Substitutions in a nanobody modelled against monooxygenase nsrS

The starting design was a nanobody, a single antibody domain, with no reliably predicted position on its target, the monooxygenase nsrS from Aspergillus novofumigatus. All structures and binding effects described here were computed from modelled interfaces rather than measured.

Target sequence: MPAPADIQAATLNKFLAAWREGSAPDTMALWSDDFKQRLLPLSLGESSFRSRDQAALFYPGLVENLRNWELHIKEIVHDSARGTAAVYATSQADTPFSGEKWTNEYAIFLSFSEDGTKVCRLEEMMDSAFYQSFVPKFQRYLMGLGGLKK

Starting nanobody: QVQLVETGGGLVQPGGSLRLSCTASGFNMRYFIMNWVRQAPGKGLEWLSRIVGTVSYKKYADSVKGRFTISRDNAKNTLYLQMNSLQPDDTAVYFCARESANFFFNEQTETSWGQGTQVTVSS

Structure prediction before any mutation:
Amino acid sequence: MPAPADIQAATLNKFLAAWREGSAPDTMALWSDDFKQRLLPLSLGESSFRSRDQAALFYPGLVENLRNWELHIKEIVHDSARGTAAVYATSQADTPFSGEKWTNEYAIFLSFSEDGTKVCRLEEMMDSAFYQSFVPKFQRYLMGLGGLKK
Amino acid sequence: QVQLVETGGGLVQPGGSLRLSCTASGFNMRYFIMNWVRQAPGKGLEWLSRIVGTVSYKKYADSVKGRFTISRDNAKNTLYLQMNSLQPDDTAVYFCARESANFFFNEQTETSWGQGTQVTVSS
């Protein structure tokens, strides 16, 4: 049986607040021990879920390189009977690339842990056009930070 | 060239402490999952600890939890393992390892290992 709806709603509200603030520590505090994450659509080649450790590398690594983070939540659908929620949102931020903006649009799907106090699964349907443009640039930027010094 | 160099091993009495260092070159340690692993004489590899990202998410094997502390100094590109309350069965060669990772795409890198540093706990 899924956890009570009010427990799930409290967890969801904490998750959305942490996401709106761009707080990696607050977001990760809501991940269960078995948390897993996947980016969508699957056509981007990410067929496997990231483990909690991989997500913990990815998310803070991304967010620390974005400035002036803004998130605008458009719609929330909470299915307490199934222990799931979906959120439609957009975000913007400044990238470390000269003159370039982070502008993303999301449909996220999340599942609550059995006791409802954590998020155990997160799937993020991303803006594919933005993602395909952004990611190679960010990878090159991170490779520069990767310390391949000659 | 990715390199990992462990230092700080040595001989120590039971109950003693050592701090191991692993200095990385050729990559920025901040963007990789880093591990400590040991191999006792005649035994297989035993995973000890892992550190993930800048928010200090850390994990430990039960055998070392409470006694060992993993940390890193990203400005020095150096990983540390503080080992306290050492006992003879902690005697091993200690390795740091950069875990293979797919940060954004399905690109894979191999696990990179250091040469290891010997720790001997003996009266």

Numbering runs sequentially along each chain, without an antibody scheme. Substitutions always belong to the binder, whose recognition loops are CDR1, CDR2 and CDR3. Each variant was built on and compared with the reference, the best design up to that point.

The first variant, Tyr31Phe + Phe103Leu, removed a hydroxyl from CDR1 and an aromatic ring from CDR3, where no contacts could yet be assigned. It was predicted to grip the target as poorly as the start. It also lacked a settled position, and the start remained the reference.

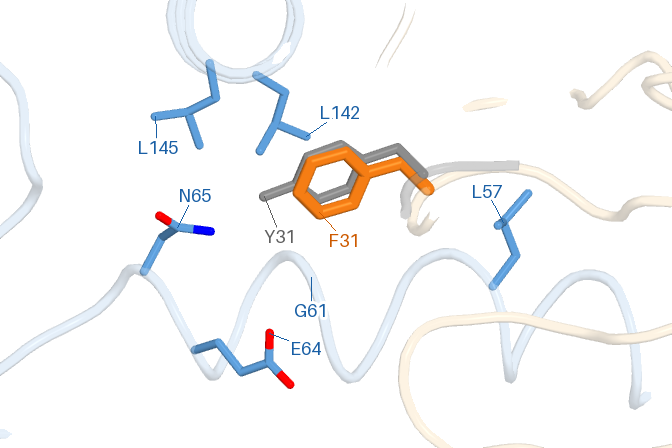
Tyr31Phe near target Leu57, Glu64, Leu142 and Leu145, with the old side chain gray, the new one orange and target residues blue. Only one of the repeated predictions is pictured each time, with dashes for its possible hydrogen bonds; a bond that most other predictions lack is treated as absent in the text.

Val55Leu lengthened a CDR2 side chain that likewise had no assignable partners. It was predicted to enhance affinity. The binder now took a defined position, with Leu55 against target Ala24, Pro25, Met28 and Pro60. Leucine's extra carbon probably let it reach this nonpolar helical patch and shield it from water. This variant became the reference.

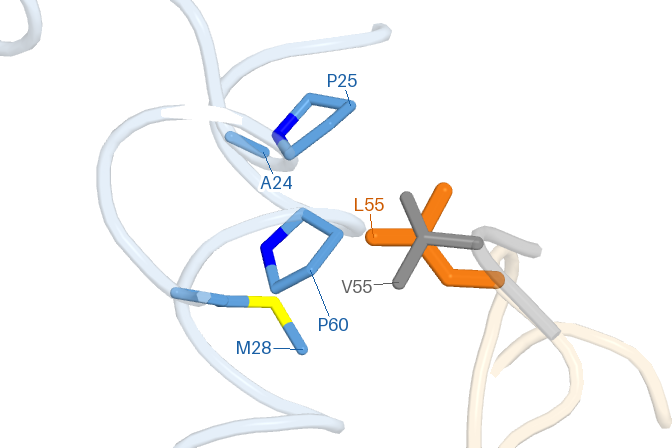
Val55Leu with target Ala24, Pro25, Met28 and Pro60.

Phe32Val + Gly53Tyr + Phe103Leu altered all three loops. Binder Phe32 and Gly53 had only grazed the target, whereas Phe103 had lain against a hydrophobic surface including target Leu57, Phe58, Phe138 and Leu142. The predicted effect on binding was strongly negative, and no dependable binding position remained. Lost aromatic packing or crowding at position 53 could have been responsible, but the substitutions could not be separated.

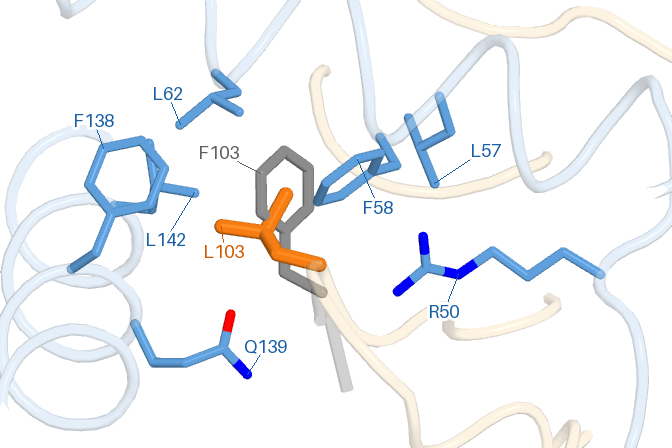
Phe103Leu with target Leu57, Phe58, Phe138 and Leu142.

Phe104Leu + Glu107Gly replaced a CDR3 ring nestled among target Phe58, Tyr131, Phe134, Val135 and Phe138, and a glutamate without a lasting partner. In the prediction, the variant roughly matched the reference. The binder shifted, placing Leu104 against target Leu39, Arg50, Phe58 and Tyr131, while binder Phe103 traded its contacts around target Leu57 for Glu46 and Arg50. Gains may have balanced losses, and the reference stood.

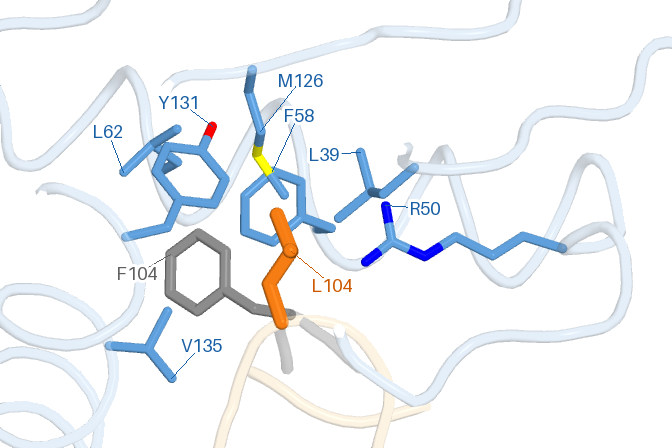
Phe104Leu with target Leu39, Arg50, Phe58 and Tyr131.

Phe104Leu + Asn106Pro removed the same ring along with a CDR3 asparagine that had no consistent contact. The binder was expected to bind as before. It moved again, with Leu104 meeting target Tyr131 and Val135, and Pro106 resting on target Arg50 and making a backbone hydrogen bond to target Gln54. Contacts lost by binder Tyr31 and Val52 perhaps offset these additions, and the variant was not adopted.

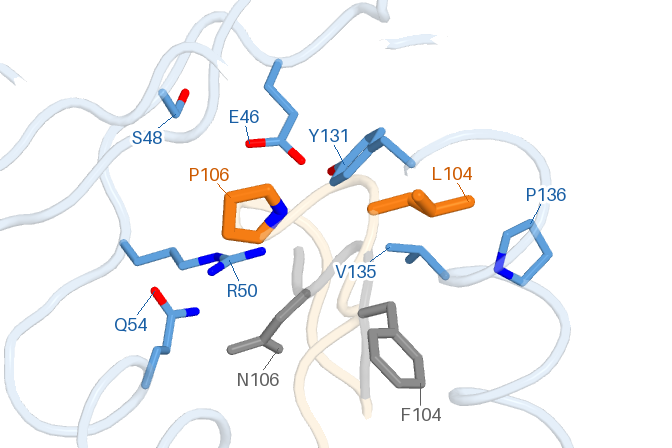
Phe104Leu + Asn106Pro with target Arg50, Gln54, Tyr131 and Val135, the old binder superimposed on the new position.

Ile33Ala + Asn102Tyr changed a CDR1 residue lying against target Asp53, Gln54 and Leu57, and a CDR3 residue hydrogen-bonded to target Gln139. The modelled grip was far looser, and the binder could no longer be placed reliably. Alanine may have left a gap over the helix, or tyrosine may have been too bulky for asparagine's site.

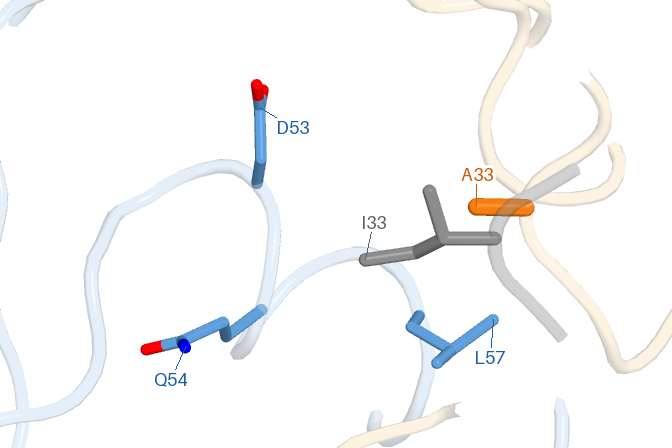
Ile33Ala with target Asp53, Gln54 and Leu57.

Asn106Gly removed the unengaged asparagine side chain alone. It was predicted to reduce affinity slightly. Gly106 only brushed target Glu46 and Gln139, and as the binder shifted, its Asn28 gained contacts around target Gly147 while its Phe103 left target Phe58 and Gly61. Glycine's flexibility may have unsettled this version of CDR3.

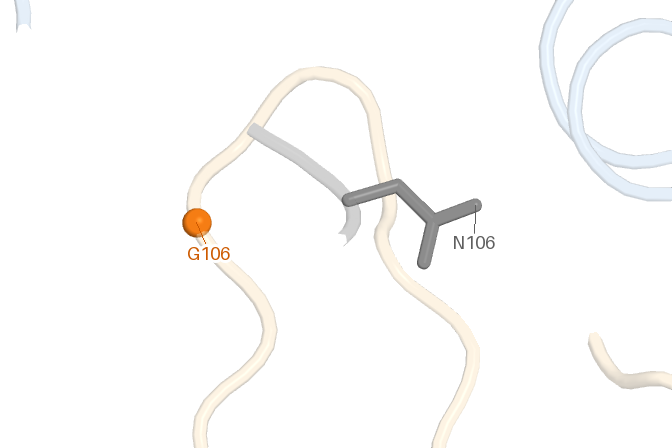
Asn106Gly, with the old binder superimposed on the new position and no target residue near enough to draw.

Phe32Ile + Phe105Leu replaced two rings, the first skimming target Leu57 and Met143 and the second leaning on target Leu44 and Tyr131. The computed effect on binding was neutral. Ile32 stayed marginal, while Leu105 found target Val135 and Gln139. Neither ring seemed essential in this setting, and the reference was unchanged.

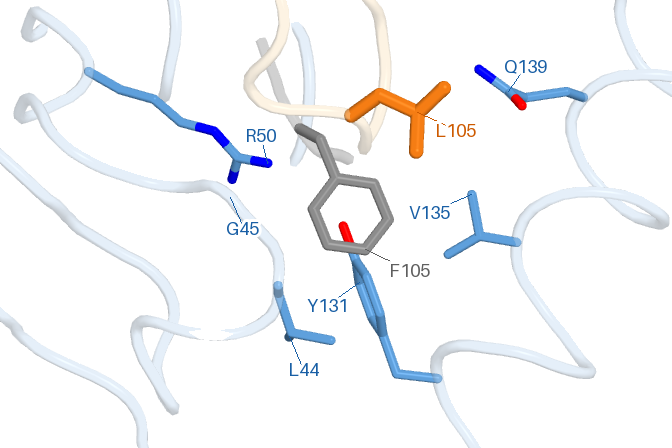
Phe105Leu with target Leu44, Tyr131, Val135 and Gln139.

Ala101Val + Phe104Leu + Asn106Pro combined an earlier pair with a change to a CDR3 alanine that had scarcely reached target Leu57. This binder was predicted to outbind the reference by a wide margin. Val101 pressed against target Gln54 and Leu57, with a backbone hydrogen bond to target Gln139. Leu104 lay on target Gln132, Val135 and Pro136, and Pro106 on target Ser48 and Arg50, its backbone again bonded to target Gln54. Since the pair alone had been neutral, valine made the difference in this background, probably by filling space that alanine left open. Whether it would help without the pair was untested. All three substitutions entered the new reference.

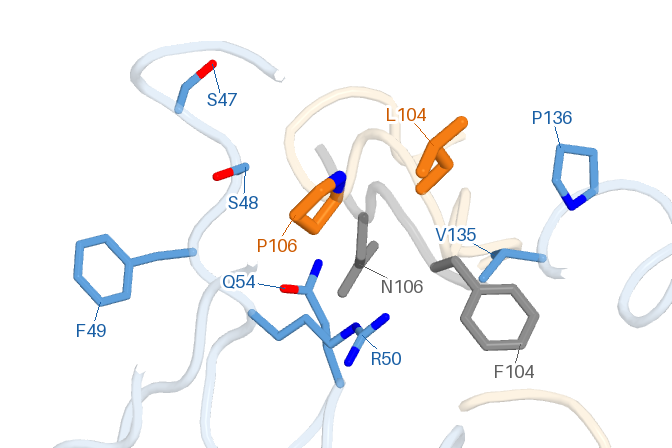
Phe104Leu + Asn106Pro with target Ser48, Arg50, Gln54, Val135 and Pro136.

Arg30Val + Val52Lys + Lys59Asn changed the charge of CDR1 and CDR2. Binder Arg30 and Lys59 had formed salt bridges with target Glu64 and Asp53, respectively, and Val52 had sat against target Asp53, Ala56 and Leu57. The variant was expected to bind far more loosely and had no trustworthy position. A long, charged lysine plausibly fitted badly in valine's place, though losing the salt bridges may also have mattered.

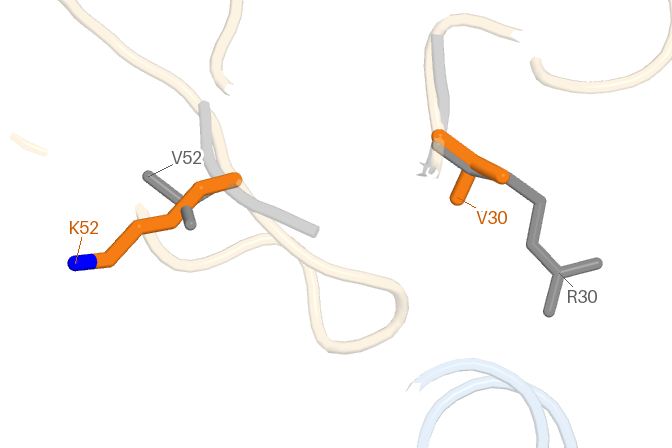
Val52Lys + Arg30Val, with the old binder superimposed on the new position and no target residue near enough to draw.

Tyr57Trp + Phe103Leu enlarged a CDR2 residue that touched and hydrogen-bonded to target Arg52, and shrank one lying against target Leu57, Phe58, Gln139 and Leu142. The predicted grip was looser. Trp57 spread over target Met28, Trp31, Arg52 and Ala56 but lacked the hydrogen bond. Leu103 kept the backbone bonds to target Arg50 and Gln139 but lost target Leu57 and Leu142, and the salt bridge from binder Lys59 disappeared. Either substitution could have caused the decline.

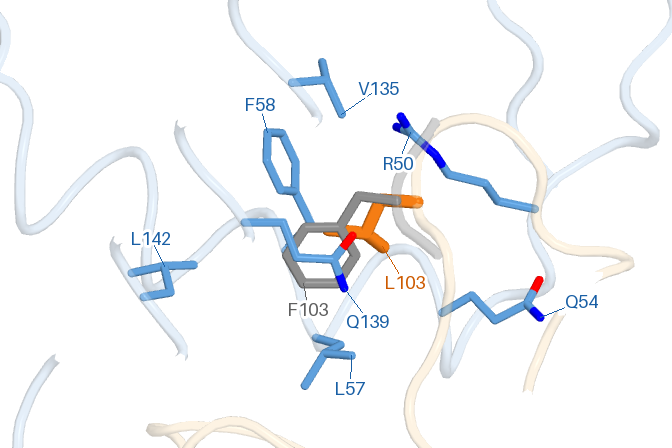
Phe103Leu with target Arg50, Leu57, Phe58, Gln139 and Leu142.

Pro106Gly removed the ring resting on target Ser48 and Arg50. It was predicted to preserve affinity. Glycine kept the backbone hydrogen bond to target Gln54 and added one to the backbone of target Ser47. Unlike in the earlier glycine variant, the surrounding loop perhaps now held this backbone where it could bond without help from a side chain. The reference kept proline.

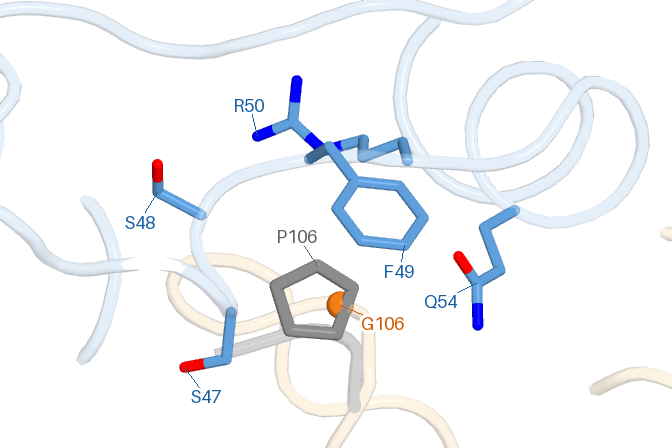
Pro106Gly with target Ser47, Ser48, Arg50 and Gln54.

Arg30Leu + Phe105Tyr replaced the arginine paired with target Glu64 and added a hydroxyl to a ring that now only grazed target Leu44. In the prediction, this binder outbound the reference. Leu30 made slight contact with target Leu57, Tyr105 settled against target Glu46, and binder Arg50 and Tyr57 closed onto target Asp53. Tyrosine may have suited the polar target loop, although neither substitution was tested alone. Both were carried into the new reference.

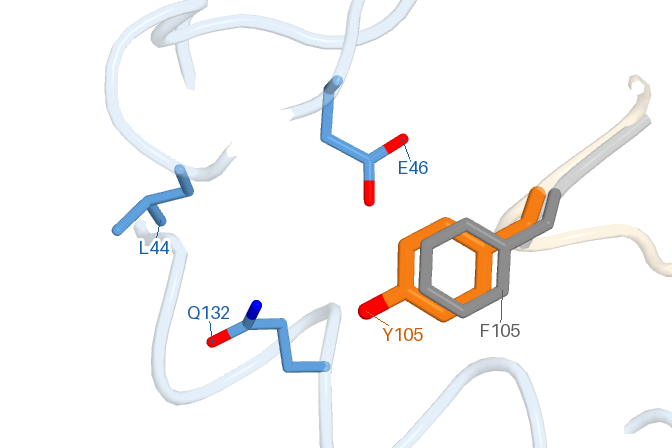
Phe105Tyr with target Leu44, Glu46 and Gln132.

Phe32Leu trimmed the CDR1 side chain lying on target Met143. Its computed binding probably fell short of the reference. Leucine still reached that methionine, so local contacts did not explain the result, though binder Arg50 and Tyr57 lost packing around target Asp53. Phenylalanine was retained.

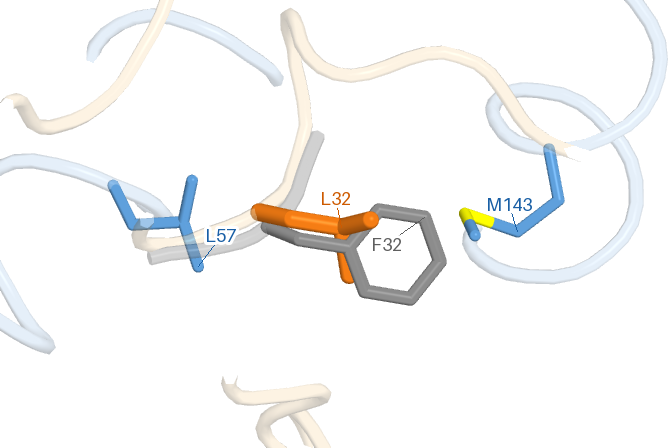
Phe32Leu with target Leu57 and Met143.

Val101His put a polar ring where valine had met target Gln54 and Leu57. The binder was expected to bind as before. Histidine kept both partners, reached target Phe58 and hydrogen-bonded to target Gln54, while the backbone bond to target Gln139 was lost. The site seemed to reward bulk beyond alanine without requiring a purely nonpolar group. Valine stayed in the reference.

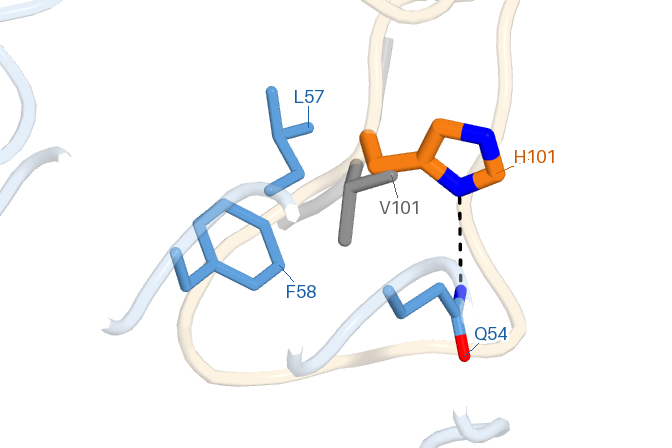
Val101His with target Gln54, Leu57 and Phe58.

Tyr57Thr + Asn102Gln + Glu107Leu altered CDR2 and CDR3. Binder Tyr57 had covered target Arg52, Asp53 and Ala56, Asn102 had brushed target Gln139, and Glu107 had hydrogen-bonded to target Ser48. The predicted effect was strongly negative, leaving no credible binding position. Threonine's shorter reach and leucine's lack of a polar side chain were plausible causes, but neither was isolated.

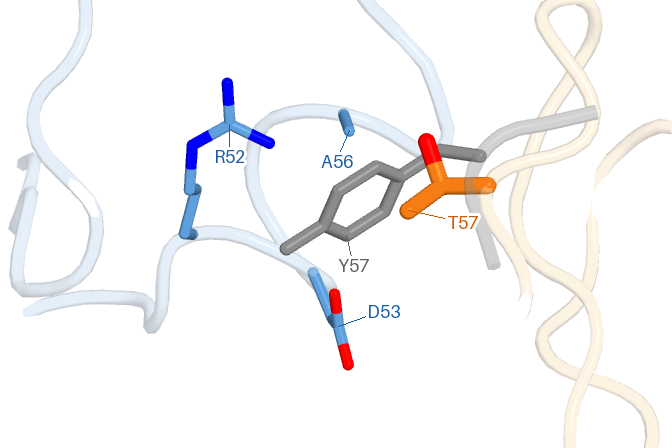
Tyr57Thr with target Arg52, Asp53 and Ala56.

The best design overall carried Arg30Leu + Val55Leu + Ala101Val + Phe104Leu + Phe105Tyr + Asn106Pro. It was predicted to bind far better than the start, with moderate confidence in its modelled interface.

Final nanobody: QVQLVETGGGLVQPGGSLRLSCTASGFNMLYFIMNWVRQAPGKGLEWLSRIVGTLSYKKYADSVKGRFTISRDNAKNTLYLQMNSLQPDDTAVYFCARESVNFLYPEQTETSWGQGTQVTVSS

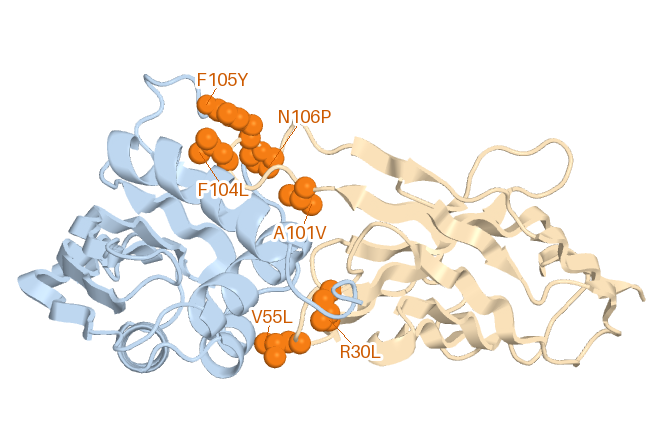
The final complex, with the target pale blue, the binder pale orange and side chains differing from the start as orange spheres.

The predictions favored a binder that covered the target helix around Asp53, Gln54 and Leu57 while extending CDR3 to the helix bearing target Val135 and Gln139. The clearest preferences were for leucine at binder position 55, reaching the nonpolar patch around target Met28, and for more bulk than alanine at 101, where valine and histidine both served alongside Leu104 and Pro106. In that loop, position 106 accepted proline or glycine with its backbone bonded to target Gln54, and Leu30 and Tyr105 helped as a pair.

Less directly, the predictions favored keeping branched nonpolar residues at binder positions 33 and 52, phenylalanine at 103 and probably 32, and tyrosine at 57. Polar support came from binder Arg50 and Lys59 facing target Asp53, and binder Glu107 facing target Ser48. The combinations to avoid were those that shrank binder residues 33, 57 or 103, put a charge at 52 or added bulk at 53, although each of those changes was seen only in company with others.